# A nanobody against an ArsR/SmtB family transcription factor

The target is a transcription factor of the ArsR/SmtB family from Pseudonocardiaceae, and the sequence used may be just one domain of it.

Target sequence: MRFLDVVHALSDPLRLGIVAALARTPDVPCGGFDLPVGKSASSRHFRILRESGVVRQWDEGTRRLNTLRKSECDRRFPGLLDLAILEGQPFRVDVTHHSAEASNYSR

The binder is a 117-residue nanobody, starting from: DVQLVESGGGVVQPGGSLRLSCVASGYSVSILNMGWYRQAPGKEREKVAHIDKDGDIDYADSAKGRFTISRDESKNTVYLQMNSLRPEDTAAYYCRAFLASLFQTYWGQGTLVTVSS

A model of the two together, with the target as the first chain:
Amino acid sequence: MRFLDVVHALSDPLRLGIVAALARTPDVPCGGFDLPVGKSASSRHFRILRESGVVRQWDEGTRRLNTLRKSECDRRFPGLLDLAILEGQPFRVDVTHHSAEASNYSR
Amino acid sequence: DVQLVESGGGVVQPGGSLRLSCVASGYSVSILNMGWYRQAPGKEREKVAHIDKDGDIDYADSAKGRFTISRDESKNTVYLQMNSLRPEDTAAYYCRAFLASLFQTYWGQGTLVTVSS
């Protein structure tokens, strides 16, 4: 986890909104976010967050879940992620639960 | 503020073609994430096609191979070329813009497309 990669990942209103949403609701599949951009752009945003180390992804069945790596971020960069979560609140990203369908999300 | 005005809807026979236009004002389409959505009677609004500010294009499965989204920066317009139209394409079609810098979504008024014999 490098500082410049984390700063780059947090330098976008939509990615800040995703971070704030994950702070409220952990373990959300990529398709559980109602994002105002296309599928290719959504995948890129999640990739940037994962590659920076801000978000951890893992597979559960056919879904890929996302959560914040908050403990590691707080240990490496004290206060940084808390500020990002606070400043991300105005960039509201709604989270929905998909039950059956629609999507197997892959990277 | 962004304003979006759609045009080009109408009544066509199955197999026909239409081109929808969405003229944007307020901001250049080059910095907007643009998309087309549709809503058939009794159904939820669904994505048809997106062209993001960086030029990335995505289509819904129902549109792939038949519809083409494009933009013309000189006219500040986004198009949806719809070919091989089917009765199930009958819907109100809406243009949407997302301005990331302001975190704002804007919708057009919609244009009706009817595909019937």

The site includes the target's helical residues P13, L14, K39, S40, A41 and R44, a loop from L35 to G38, and another from F91 to V93. Numbering is sequential along each chain and follows no antibody scheme. All structures and binding outcomes here are computed, and none is measured. Every swap is in the binder, and each trial is built on and compared with the best design so far.

## The base and tip of CDR3

Trial 1 makes R96S/S101R, and the modelled interaction gets much stronger. The binder's R96 lies against target P36, whereas the small serine has no lasting contact. Position 101 has none before or after. Elsewhere, the binder's framework K47 gains a hydrogen bond to the backbone of target V37. Removing a long side chain may let the target loop settle closer, though the swaps are not tested separately. Both carry forward.

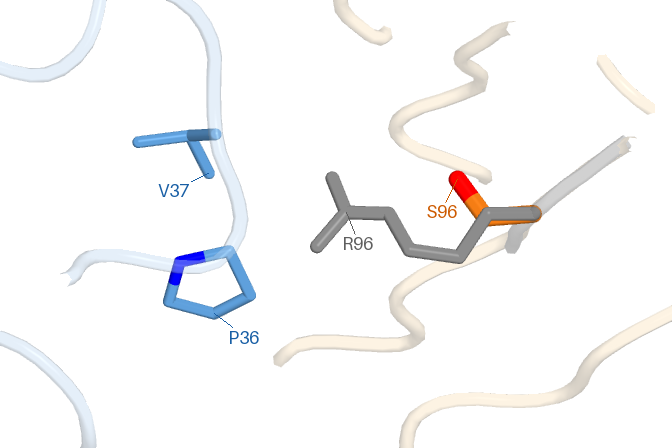
R96S near target P36 and V37, with the old side chain in gray, the new one in orange and target residues in blue. Each close-up shows one of several predicted models, with close polar atoms joined by dashes; only those that persist from model to model count as bonds in the text.

Trial 2, R101P/L102P, ranks far lower. Neither position holds the target steadily in either design, and binder A100 even gains contact with target P13, so the contacts do not explain the drop. Consecutive prolines restrict the backbone and may distort CDR3. The pair is dropped.

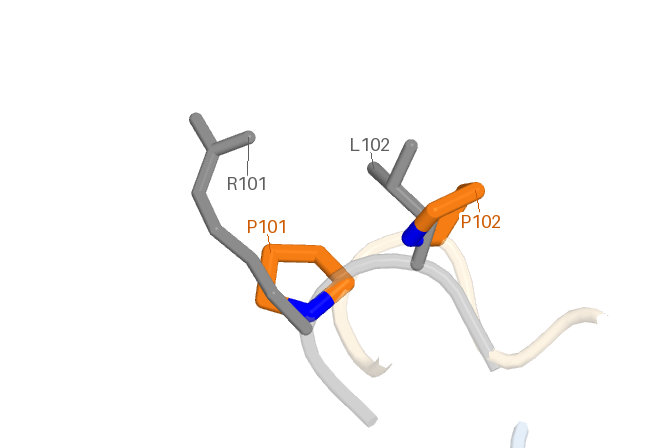
R101P/L102P, with the old binder laid onto the new pose and no target residue close enough to draw.

## CDR2 and CDR3 along the target's P36–A41 stretch

With D58Y/F98I, trial 3 ranks much lower. The binder's D58 sits against target G38, K39 and S40, hydrogen bonding to the backbone of K39 and S40 and to the S40 side chain. A carboxylate suits the exposed backbone NH groups typical of a helix start. Binder F98 covers target P36 and V37 with its flat ring. The variant has no reliable pose, so its contacts cannot be read, and neither swap stays.

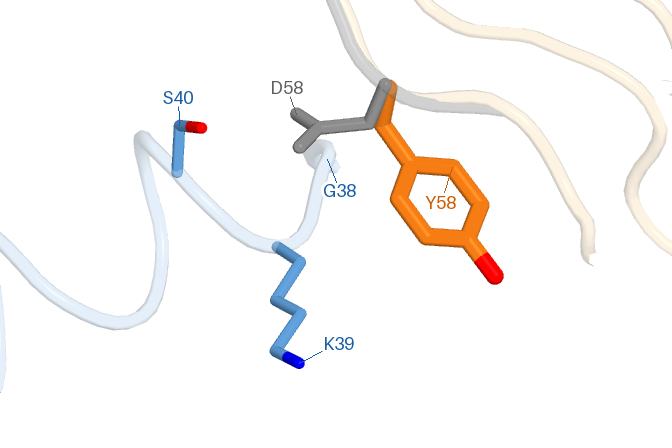
D58Y beside target G38, K39 and S40, with the variant laid onto the earlier pose.

Trial 4 tries D52Q/F98S, which also falls far down the ranking. Beforehand, binder D52 touches target A41 and F98 covers P36 and V37. Afterwards, the binder cannot be placed with confidence. Serine offers little of the ring's nonpolar surface and glutamine removes a charge, and either could matter. Both are discarded.

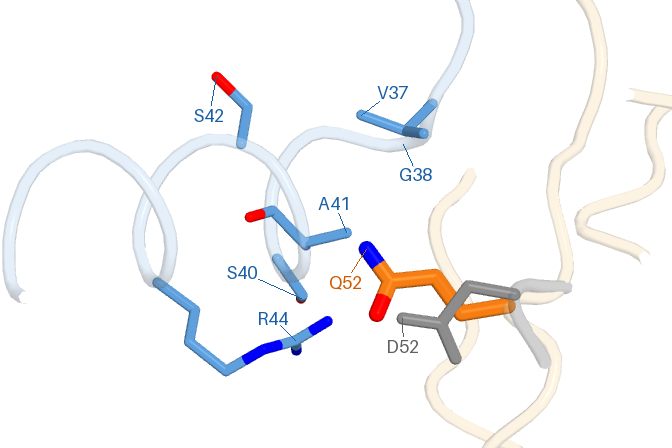
D52Q among target V37, G38, S40, A41, S42 and R44, with the variant laid onto the earlier pose.

## The flanks at target P13 and R44

In trial 5, I31S/A100Y makes the modelled interaction weaker. CDR1 position 31 has no steady contact with either side chain. Where A100 only grazes target P13, tyrosine reaches D12, P13 and L14 and hydrogen bonds to D12. However, the pose shifts, and binder D54 and D56 lose their salt bridges to target R44. The local gain may come at the cost of fit elsewhere, and the swaps are not kept.

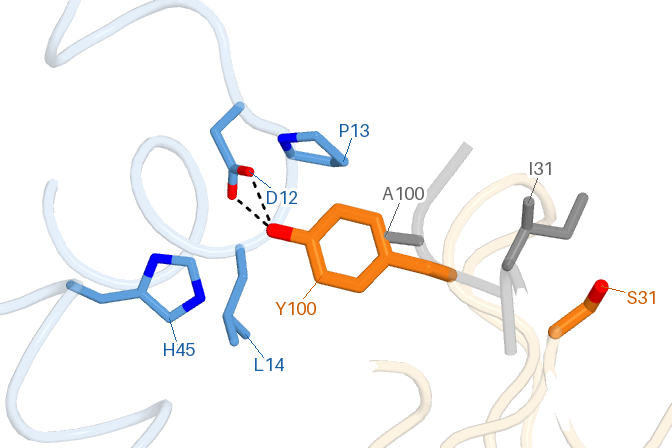
I31S/A100Y, shown with target D12, P13, L14 and H45.

Trial 6 introduces N33D/D54R and ranks higher. CDR1 position 33 touches target V37 as either asparagine or aspartate. Position 54 gives up its salt bridge and instead rests an arginine against target R44, bringing positive charges together, while binder D56 loses contact with target S40. These contacts do not readily explain the gain. Arginines can stack, and nearby aspartates may offset the repulsion, but the benefit could equally come from D33. Both swaps join the best design so far.

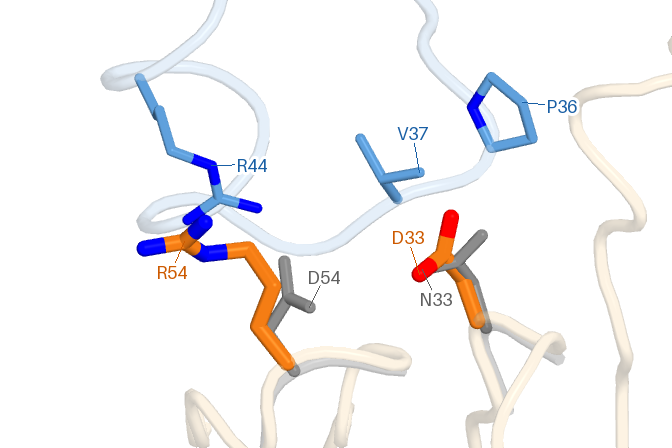
N33D/D54R, shown with target P36, V37 and R44.

For trial 7, F98I/R101N, the ranking drops sharply. In the best design so far, F98 lies over target P36 and V37, and R101 just brushes P13. The variant yields no dependable pose. Isoleucine is hydrophobic but branched, so it may fit poorly where a flat ring sits, although R101N could contribute. The pair is set aside.

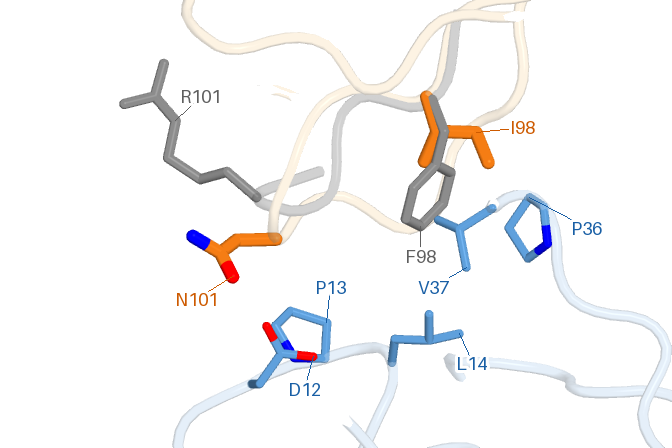
F98I/R101N with target D12, P13, L14, P36 and V37, the variant laid onto the earlier pose.

Trial 8 combines D58Y/A100V, and the modelled interaction is much weaker. Tyrosine still meets target G38 and K39, but the contact with S40 and all the aspartate's hydrogen bonds are gone. Valine at 100 makes firmer contact with target P13 than alanine does. The lost hydrogen bonds are the likelier cause, and neither swap is retained.

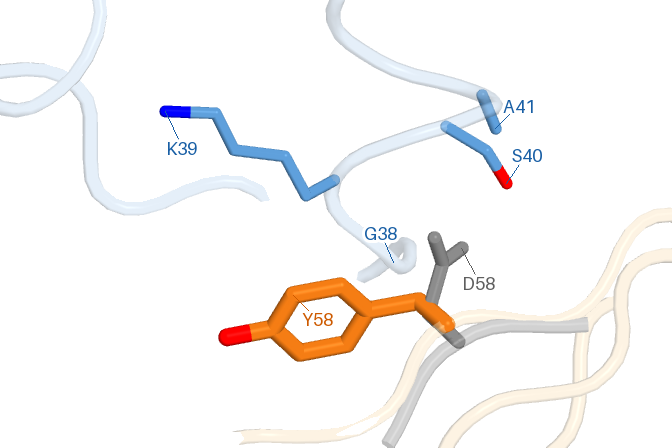
D58Y next to target G38, K39, S40 and A41.

## Binder positions 54 and 103

Trial 9 makes the single swap R54W, which ranks lower. Tryptophan removes the pairing of positive charges, keeps contact with target R44 and adds A41, while binder D56 regains target S40. The contact changes look favorable and do not account for the result. A flexible, polar side chain may suit this spot better than a rigid ring. R54 stays.

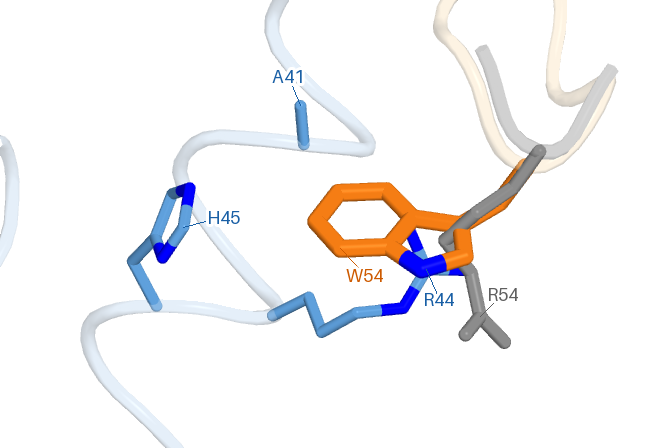
R54W beside target A41, R44 and H45.

F103W, alone in trial 10, greatly weakens the modelled interaction. The binder's F103 nestles among target P13, L14, F91 and R92, a largely nonpolar patch. Tryptophan keeps P13, L14 and F91 but trades R92 for V93. Binder H50 gains a hydrogen bond to the backbone of target G38, while F98 loses V37. The larger ring probably fits the patch less well and disturbs neighboring packing, so F103 remains.

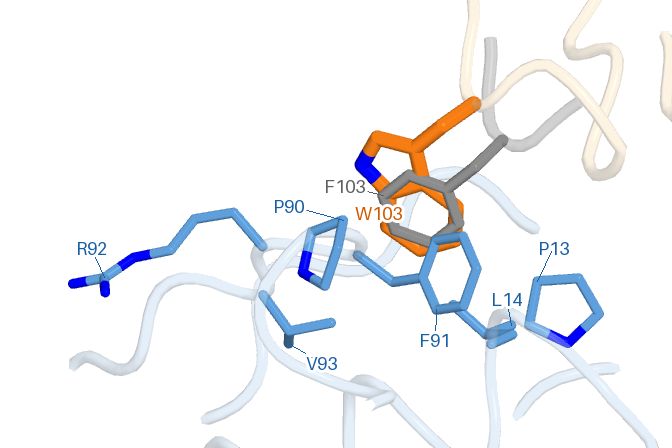
F103W among target P13, L14, P90, F91, R92 and V93.

Trial 11, R54Q/F103W, likewise ranks far lower. Glutamine touches target R44 without arginine's positive charge, and tryptophan again exchanges R92 for V93. Binder A100 gains target P13, but K47 loses its hydrogen bonds to the L35 and V37 backbone, and H50 leaves V37. F103W is enough for a large drop by itself, so little can be concluded about Q54. Neither is adopted.

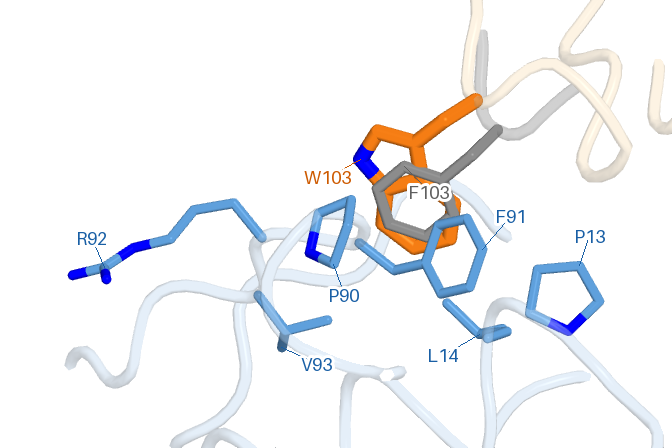
F103W, here accompanied by R54Q, with target P13, L14, P90, F91, R92 and V93.

## Around the target's V37 loop and the adjoining helix

Trial 12 makes D33I/H50W, and the design ranks much lower. Before the swaps, binder D33 touches target V37, and H50 in CDR2 rests on V37 and G38. After them, no convincing pose emerges. Bulkier, more hydrophobic side chains may crowd the loop where it lies close to the binder. D33 and H50 are left in place.

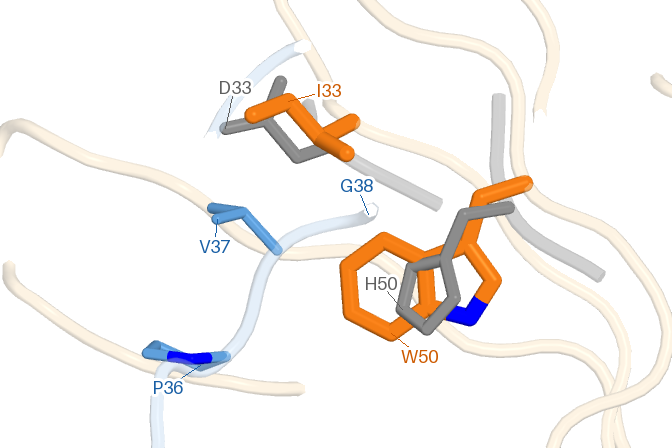
D33I/H50W facing target P36, V37 and G38.

The modelled interaction gets far weaker in trial 13, with D58E/A100M. Glutamate preserves the charge, the contact with target G38 and K39 and the hydrogen bond to the K39 backbone, but loses S40 entirely. Methionine extends from position 100 to target P13 and L14. Meanwhile, binder D33 loses V37 and K47 loses its bond to the L35 backbone. Length seems to matter at 58 as well as charge, though methionine may share the blame. Both are dropped.

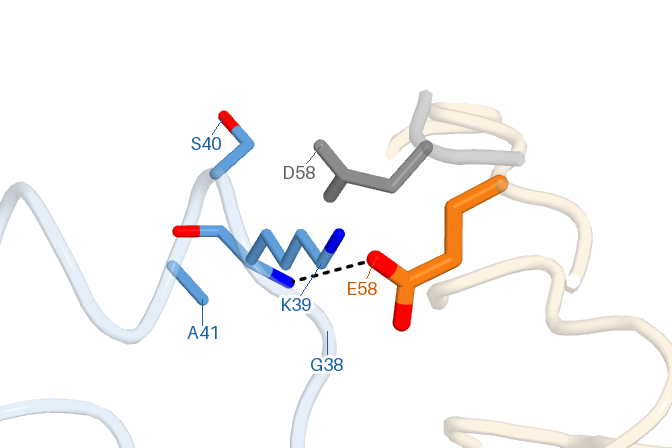
D58E alongside target G38, K39, S40 and A41.

Trial 14 tests D52W/A100E, which lands far lower. In the best design so far, binder D52 forms a salt bridge with target R44, and A100 skims P13. The variant adopts a different pose, with W52 against target R50 and R64 and E100 against target S43. Losing the salt bridge or putting a charge beside a nonpolar patch could each disfavor the original arrangement. The swaps go no further.

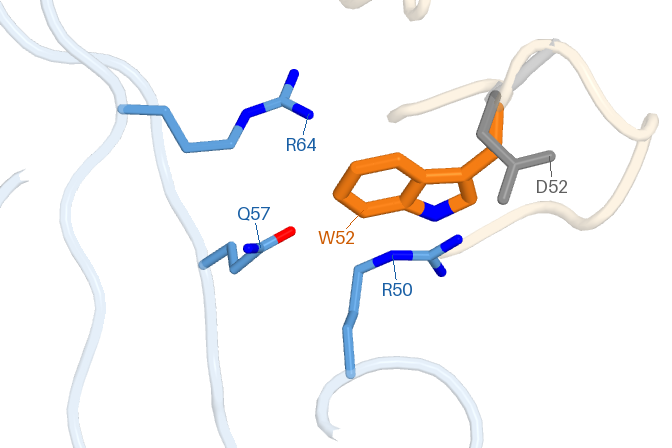
D52W with target R50, Q57 and R64, the old binder laid onto the new pose.

## The CDR3 rings, position 100 and CDR2

F98W/F103L, in trial 15, ranks much lower. The binder's F98 covers target P36 and V37, while F103 fills the patch of P13, L14, F91 and R92. With one enlarged and the other made aliphatic, the pose is too uncertain to interpret. Both replacements are hydrophobic, which suggests that shape matters too. The phenylalanines stay.

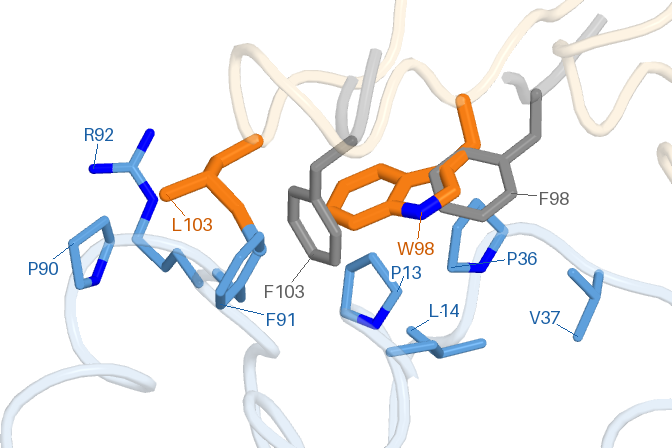
F98W/F103L with target P13, L14, P36, V37, P90, F91 and R92.

Trial 16 makes A100G, and the modelled interaction gets stronger. Alanine and glycine both make only glancing contact with target P13, so direct contacts do not explain the gain. Glycine permits backbone angles that alanine disfavors and may let CDR3 settle more comfortably. Larger residues at 100 appear only in lower-ranked variants, though always with another swap. G100 is carried forward.

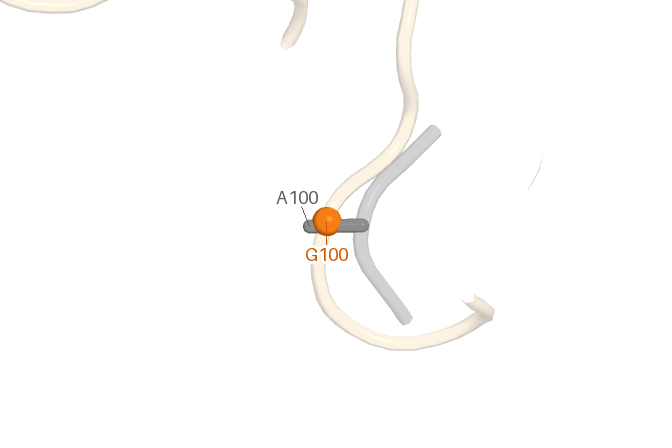
A100G, with no target residue near enough to draw.

In trial 17, D58N/F98Y sends the ranking far down. Going in, binder D58 has its hydrogen bonds to target K39 and S40, and F98 now touches L14 as well as P36 and V37. The variant has no trustworthy pose. Both changes are modest, one removing a charge and the other adding a hydroxyl, so at least one position appears very selective. Neither swap is kept.

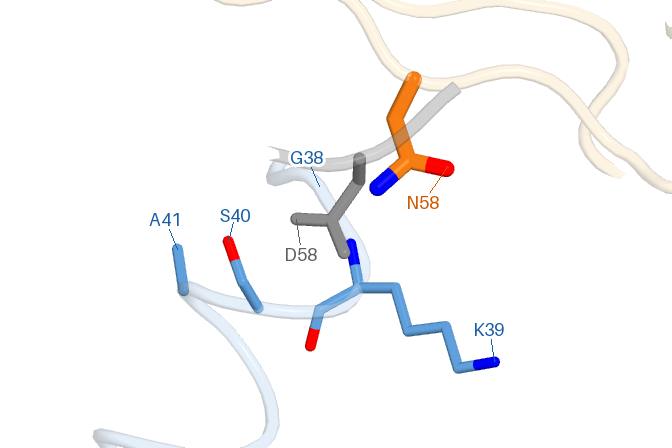
D58N close to target G38, K39, S40 and A41.

Trial 18, R54E/D58Q, ranks far below the best design so far. Binder R54 rests against target R44, and D58 holds the G38–S40 stretch. Glutamate could in principle pair with R44, but no settled pose is found. The longer, neutral glutamine probably cannot reproduce the hydrogen bonds of D58, although its effect is not isolated. Both swaps are discarded.

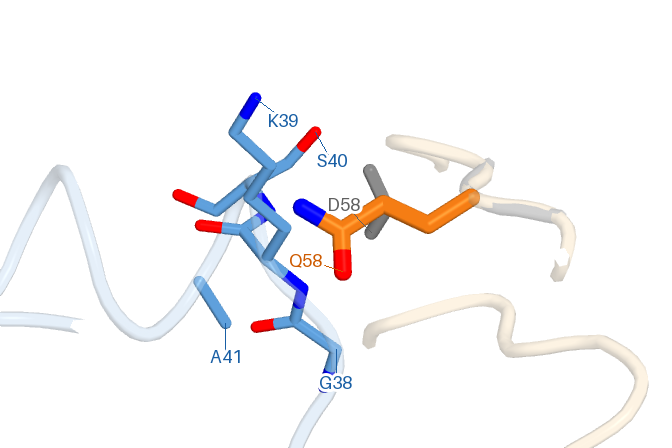
D58Q by target G38, K39, S40 and A41, with the variant laid onto the earlier pose.

## What the target wants from a binder

The best design overall comes from trial 16 and carries N33D/D54R/R96S/A100G/S101R. It ranks far higher than the start, and its interface is predicted with confidence.

Final sequence: DVQLVESGGGVVQPGGSLRLSCVASGYSVSILDMGWYRQAPGKEREKVAHIDKRGDIDYADSAKGRFTISRDESKNTVYLQMNSLRPEDTAAYYCSAFLGRLFQTYWGQGTLVTVSS

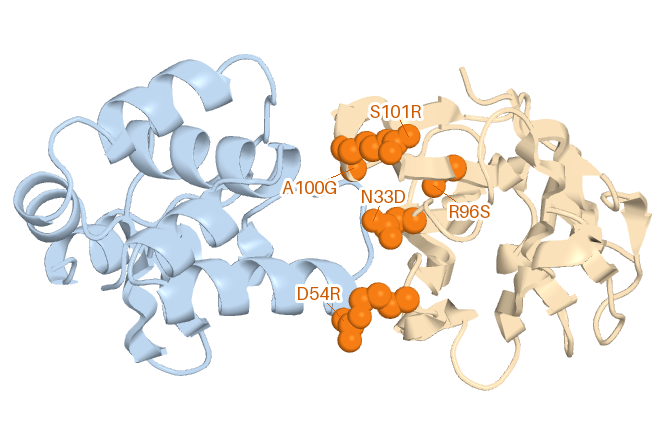
The whole final complex, with the target in pale blue, the binder in pale orange and side chains that differ from the start as orange spheres.

The predictions favor a short, negatively charged hydrogen-bond acceptor, binder D58, at target K39 and S40. They also favor phenylalanine at binder 98, over target L14, P36 and V37, and at 103, against P13, L14, F91 and R92. Every variant altering these positions ranks far lower, although only F103W is tested alone.

Along the target's L35–G38 loop, the favored design uses binder K47 to donate hydrogen bonds to the backbone, with the moderately sized D33 and H50 against V37. Near target R44, it keeps an acid at binder 52, and arginine at 54 outranks tryptophan despite the neighboring positive charge. In CDR3, glycine outranks alanine at 100, while S96 and R101 are supported only as a pair.

The predictions argue against a larger ring at 103 and consecutive prolines at 101 and 102. Less directly, they discourage lengthening or neutralizing D58, reshaping F98, and adding bulk at 100 or around target V37. Extra local contact repeatedly accompanies a lower rank, so preserving the existing hydrogen bonds and ring fit appears to matter more than touching more of the target.